Q: The target is a thermonuclease family protein from Pseudomonadota.

Target sequence: MVRYLILLGLVLQAGQILADTIAGRVVGVSDGDTITVLRDKEQIKIRLAGIDAPEKAQAFGNVAKQRMADMVFGKDVRVDAKKKDKYGRSIGRVWVASAECQSSDCPKTLDAGMALLTMGLAWHYKKYEKEQPEEERGQYSFAEIEARGKRVGLWSDPKPVPPWEWRHRDKTNDSD

Starting minibinder sequence: QEQTKTEEELDLVVNMFAAGEITKTEAQNALGYVARKLKKHVERSGELRRLYFLAQRYLALVAAA

Backbone model:
């Protein structure tokens, strides 16, 4: 009881409704849109807001995972989380220092999710776009459109399958 | 130049919309984003102001389609 009241009054866990900033080191990358951040001794699973990366067995799934790992694995990140999903993951934007910055105190100015959109390694996840701030929604839409028009990454495929359709393909095919 | 790049970006969005490759909502979100970035700088040059009004005209075309 007291612990839950403290959680409601304090931003100590990703389950808080209030905006939450999580700072820590990335110790795992599960796929292109899911990472694990170590804060002190707590491992926090993060789902990147606004994107949907190809599934592991899907075309570009391993490439998306590897590129996310290249950007964030073993590095300190800032996560601007606002809520948890039904699987207990904190949903937020992930900020990391640009690889091009070589100083000892590089600012975390690279939006890792938007970087995947720009490289054609993730889709702008429109199912929840109403929850996305207007400026962020426009940035993500434009990044995806630019990748599509330039036919980079997954957009080099003339018939790319969205991850949300891929996740249901085997079930549909079994029914047919 | 950066102004030429911005005009190409606006043209890309509207051309993809006209070709049916993106939805009205996708085009409106992207054009709106570019317009908002341009609006911050319209007092700096006539070219940036011209591009801002081009973005607004493209938004109107998309809305009417």
């Amino acid at each position: 009881m007291v612990r839950y009241l403290i959680l409601l009054g304090l931003v100590l866990q990703a389950g808080q409704i209030l905006a939450d900033t999580i700072a820590g080191r990335v110790v795992g990358v599960s796929d292109g849109d899911t990472i694990t951040v170590l804060r002190d001794k707590e491992q926090i699973k993060i789902r990147l807001a606004g994107i949907d990366a190809p599934e592991k067995a899907q075309a570009f799934g391993n490439v998306a995972k590897q590129r996310m790992a290249d950007m964030v694995f073993g590095k300190d990140v800032r996560v601007d989380a606002k809520k948890k999903d039904k699987y207990g993951r904190s949903i937020g934007r992930v900020w990391v220092a640009s690889a091009e910055c070589q100083s000892s105190d590089c600012p975390k100015t690279l939006d890792a999710g938007m970087a995947l959109l720009t490289m054609g390694l993730a889709w702008h996840y429109k199912k929840y776009e109403k929850e996305q701030p207007e400026e962020e929604r426009g940035q993500y839409s434009f990044a995806e459109i630019e990748a599509r028009g330039k036919r980079v990454g997954l957009w080099s495929d003339p018939k790319p399958v969205p991850p949300w359709e891929w996740r249901h393909r085997d079930k549909t095919n079994d029914s047919d | 130049q950066e102004q030429t790049k911005t005009e190409e970006e606006l043209d890309l969005v509207v051309n993809m919309f006209a070709a049916g490759e993106i939805t009205k909502t996708e085009a409106q979100n992207a054009l709106g984003y570019v317009a908002r970035k341009l609006k911050k700088h319209v007092e700096r040059s006539g070219e940036l102001r011209r591009l801002y009004f081009l973005a607004q005209r493209y938004l109107a075309l998309v809305a009417a389609a």

A: The structures and binding effects described here, however plausible, are predictions, not measurements.

Q: Does M16->E compromise binding relative to the starting design?

A: Yes, predicted binding falls sharply. M16, in the binder's first helix, rests against target I145, R148 and G149, and with glutamate no reliable binding pose emerges. A charge probably suits this largely nonpolar contact poorly.

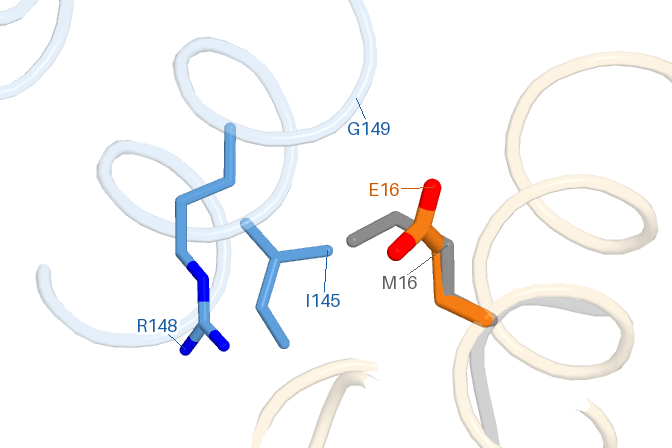
M16->E overlaid on the earlier pose, with the old side chain gray, the new one orange, and target I145, R148 and G149 blue. Dashes in these pictures mark polar contacts in a single prediction; the text counts only contacts that most of the models share.

Q: Does L12->T give the target a stronger partner than the template, the best design so far?

A: No, a weaker one is predicted. L12 in helix 1 only grazes target E146 and G149, yet threonine leaves the binder's placement uncertain. Leucine may support the helix better.

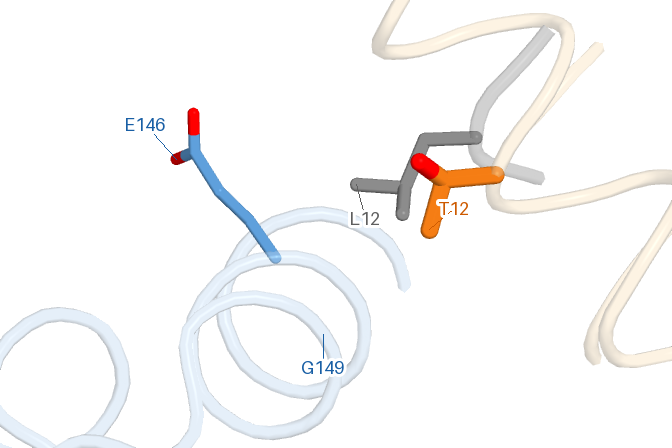
L12->T beside target E146 and G149.

Q: How does binding shift, if at all, with V34->L?

A: Predicted binding shifts far upward, and this candidate becomes the template. Both side chains reach from helix 2 to target F142, but the longer leucine probably fills the space beside the aromatic ring more completely.

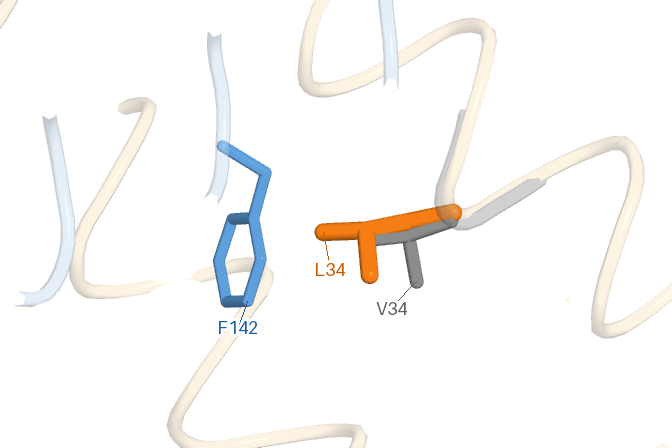
V34->L beside target F142.

Q: Does L12->E/M16->L compromise recognition of the target?

A: Yes, predicted recognition suffers badly. The original pair faces the target's surface around I145 and G149, and the candidate cannot be placed reliably. The added charge or the branched replacement for methionine could be responsible.

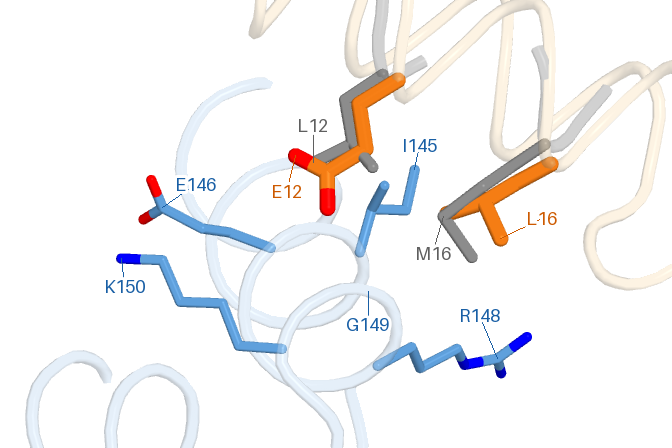
L12->E/M16->L near target I145, E146, R148 and G149.

Q: What would you expect from M16->I/R36->G?

A: Expect weaker binding. Isoleucine keeps target R148 but loses I145 and G149. Glycine in helix 2 gives up salt bridges to target E134 and E135. Either loss could outweigh binder L12's new packing against target E146.

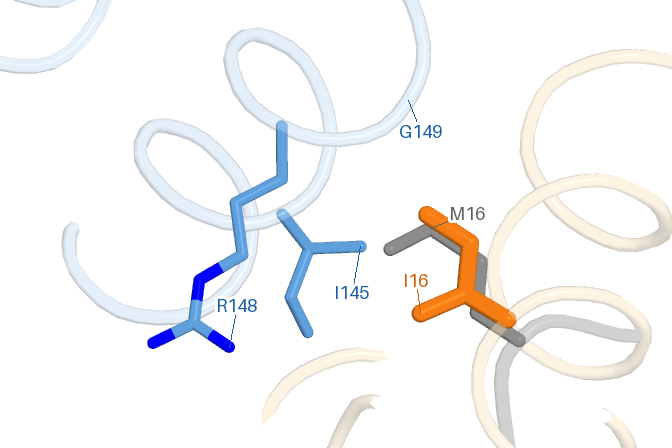
M16->I beside target I145, R148 and G149.

Q: Does Q1->S/Y33->W leave binding intact?

A: Yes, and predicted binding improves, so both swaps enter the template. Tryptophan in helix 2 keeps tyrosine's contacts with target E135, G138, Q139 and F142, and adds a hydrogen bond to E135. Binder position 1 makes no lasting contact either way, so tryptophan is the likelier contributor, though no candidate isolates it.

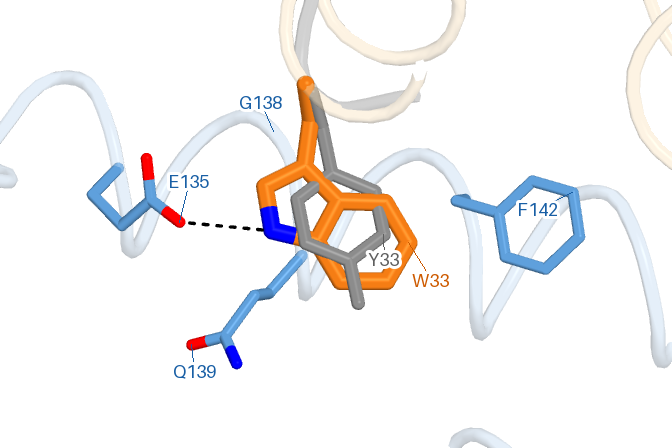
Y33->W beside target E135, G138, Q139 and F142.

Q: Does M16->R/I22->V compromise binding relative to the template?

A: Yes, severely, by prediction. Arginine retains target I145 but loses R148 and G149, and its charge approaches target R151, which may repel it. The smaller valine in the binder's loop still meets I145.

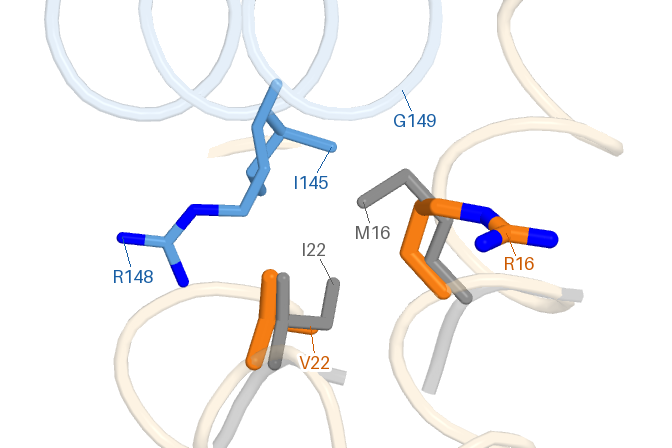
M16->R/I22->V near target I145, R148 and G149.

Q: Does E26->Q/R36->P give the target a stronger partner?

A: No, a far weaker one is predicted. Glutamine in helix 2 gains a hydrogen bond to target E144 but forfeits salt bridges to K126 and R148. Proline removes those to target E134 and E135 and may distort the helix. Binder W33 also loses its hydrogen bond.

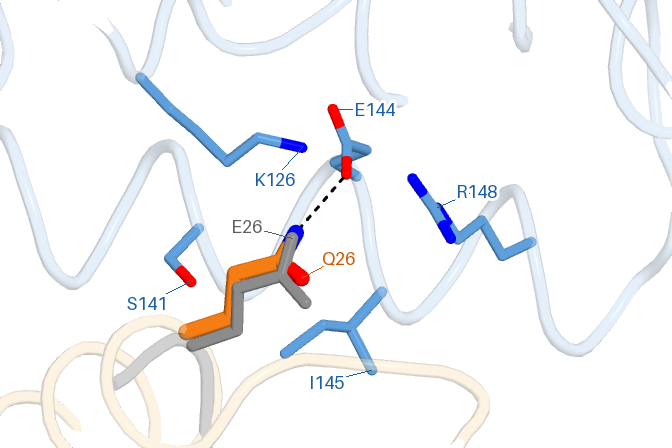
E26->Q among target K126, S141, E144 and R148.

Q: How does binding shift with E9->D/E26->N?

A: It shifts downward in the prediction. Aspartate in helix 1 still touches target F142, but asparagine loses the salt bridges to target K126 and R148 and the hydrogen bond to S141, a plausible cause. Binder M16 also slips off target I145, although binder L12 now meets it and binder K5 pairs with target E146.

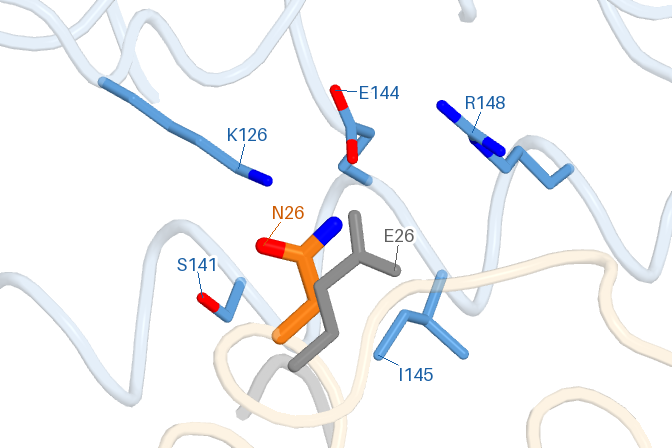
E26->N among target K126, S141, E144 and R148.

Q: Does N29->Q/W33->Q compromise recognition?

A: Yes, predicted recognition is much poorer, with no dependable pose. N29 in helix 2 only brushes the target in this template, whereas W33 covers target E135, G138, Q139 and F142. Losing that broad ring seems the likelier problem.

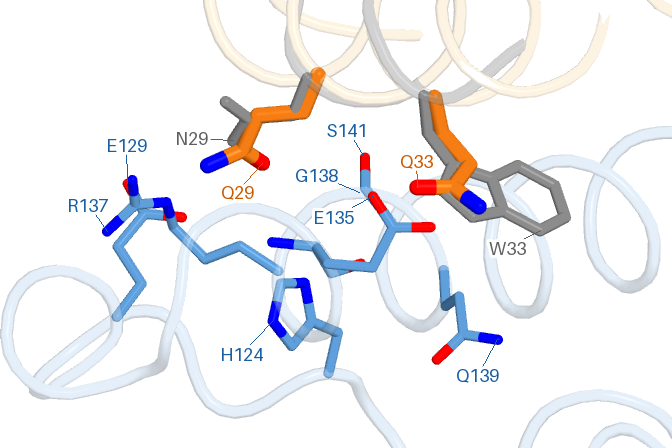
N29->Q/W33->Q overlaid on the earlier pose, near target E135, R137, G138 and Q139.

Q: What would you expect from T6->A/L61->E?

A: Expect stronger binding, and the template takes both swaps. These positions, in helices 1 and 3, have no consistent contact with the target before or after, so contacts do not explain the gain.

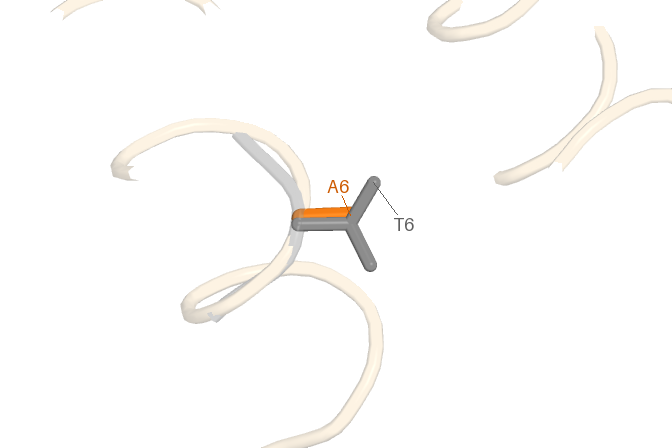
T6->A, with no target residue near enough to draw.

Q: Does N29->T/A30->S leave binding intact?

A: No, it impairs predicted binding. Threonine keeps target R137 and adds S141. Alanine in helix 2 sits against target S141 and F142, and serine forms hydrogen bonds to S141 and the F142 backbone, while binder E26 loses its bond to S141. The new bonds may not repay the cost of burying a hydroxyl.

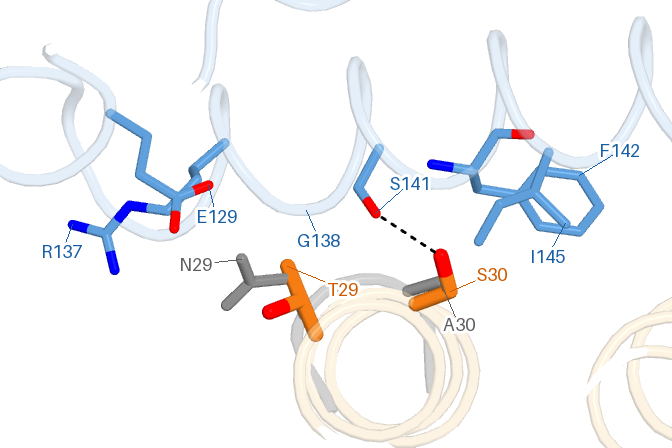
N29->T/A30->S near target R137, S141 and F142.

Q: Does E9->L/T25->R compromise binding relative to the template?

A: Yes, predicted binding drops steeply. Leucine keeps target F142 and replaces a like-charge encounter with E146 by packing, while arginine in helix 2 turns a glancing contact with target E129 into a salt bridge. Both look favorable locally. However, binder L12 loses target E146 and binder A30 loses target S141, so the overall fit may shift.

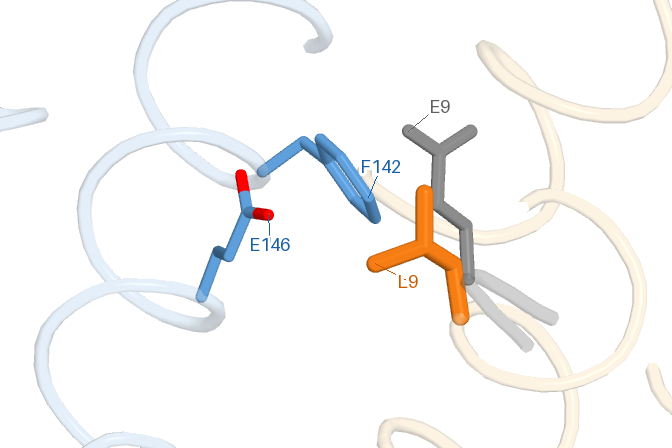
E9->L beside target F142 and E146.

Q: Does E21->R give the target a stronger partner?

A: No, a roughly equivalent one is predicted, so the template keeps E21. This loop position holds target R148 through backbone hydrogen bonding with either side chain. That may explain why it tolerates charge reversal, even near target R151.

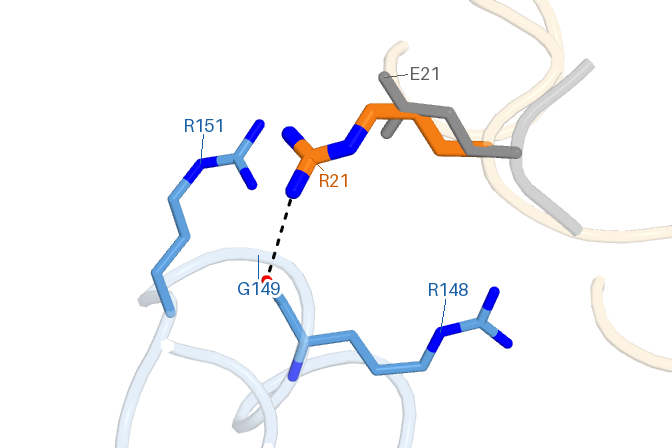
E21->R beside target R148, G149 and R151.

Q: How does binding shift with W33->K/R36->Y?

A: Predicted binding shifts far downward, and no trustworthy pose remains. The swaps remove both the tryptophan ring and the arginine that pairs with target E134 and E135. Lysine and tyrosine apparently cannot take over those roles.

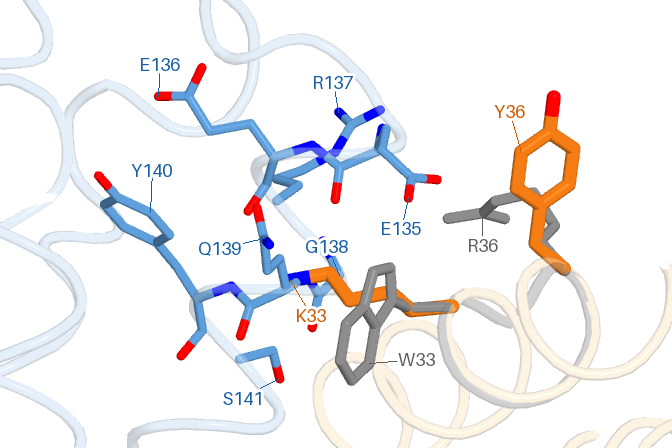
W33->K/R36->Y overlaid on the earlier pose, near target E135, G138 and Q139.

Q: Does E21->D/E26->Y compromise recognition?

A: Yes, greatly, in the prediction. Aspartate preserves the backbone bond to target R148. Tyrosine makes hydrogen bonds to target H124 and E144 but sacrifices the salt bridges to K126 and R148, and binder A30 loses target S141. Bulk seems a poor substitute for charge here.

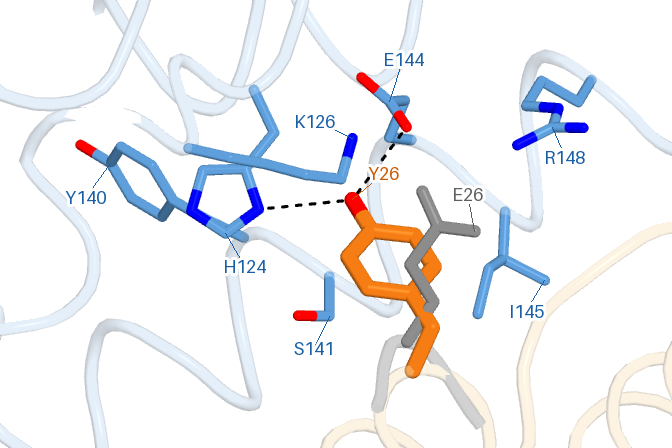
E26->Y among target H124, K126, S141, E144 and R148.

Q: What would you expect from V13->I/R36->T?

A: Expect much weaker binding. Isoleucine in helix 1 meets target F142 as valine does. Threonine loses the salt bridges to target E134 and E135, and binder W33 loses its hydrogen bond. Those losses are a plausible cause, though crowding by isoleucine cannot be excluded.

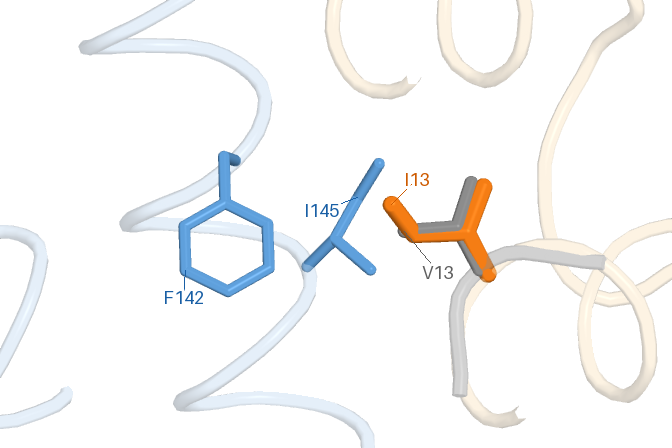
V13->I beside target F142 and I145.

Q: Which design ranks highest overall?

A: The one carrying Q1->S/T6->A/Y33->W/V34->L/L61->E, which is predicted to bind far better than the start, with a confidently modelled interface.

Its sequence: SEQTKAEEELDLVVNMFAAGEITKTEAQNALGWLARKLKKHVERSGELRRLYFLAQRYLAEVAAA

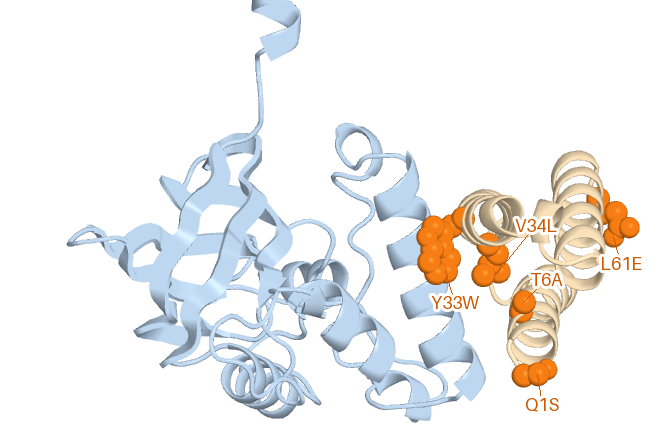
The final complex, with the target pale blue, the binder pale orange, and side chains that differ from the start as orange spheres.

Q: What does this target want from a binder?

A: The predictions favor a nonpolar center flanked by complementary charges. Binder V13, A30, W33 and L34 surround target F142, with leucine at 34 the clearest single gain. Position 33 appears to want a broad aromatic ring, and position 30 a small nonpolar side chain. Binder M16 and I22 cover target I145, and every candidate replacing the flexible methionine fares worse.

At the edges, the predictions favor glutamate at 26 for target K126 and R148, and arginine at 36 for target E134 and E135, although that evidence comes from paired swaps. They disfavor charge at 16, polar replacements for binder L12, and trading those salt bridges for hydrogen bonds or bulk.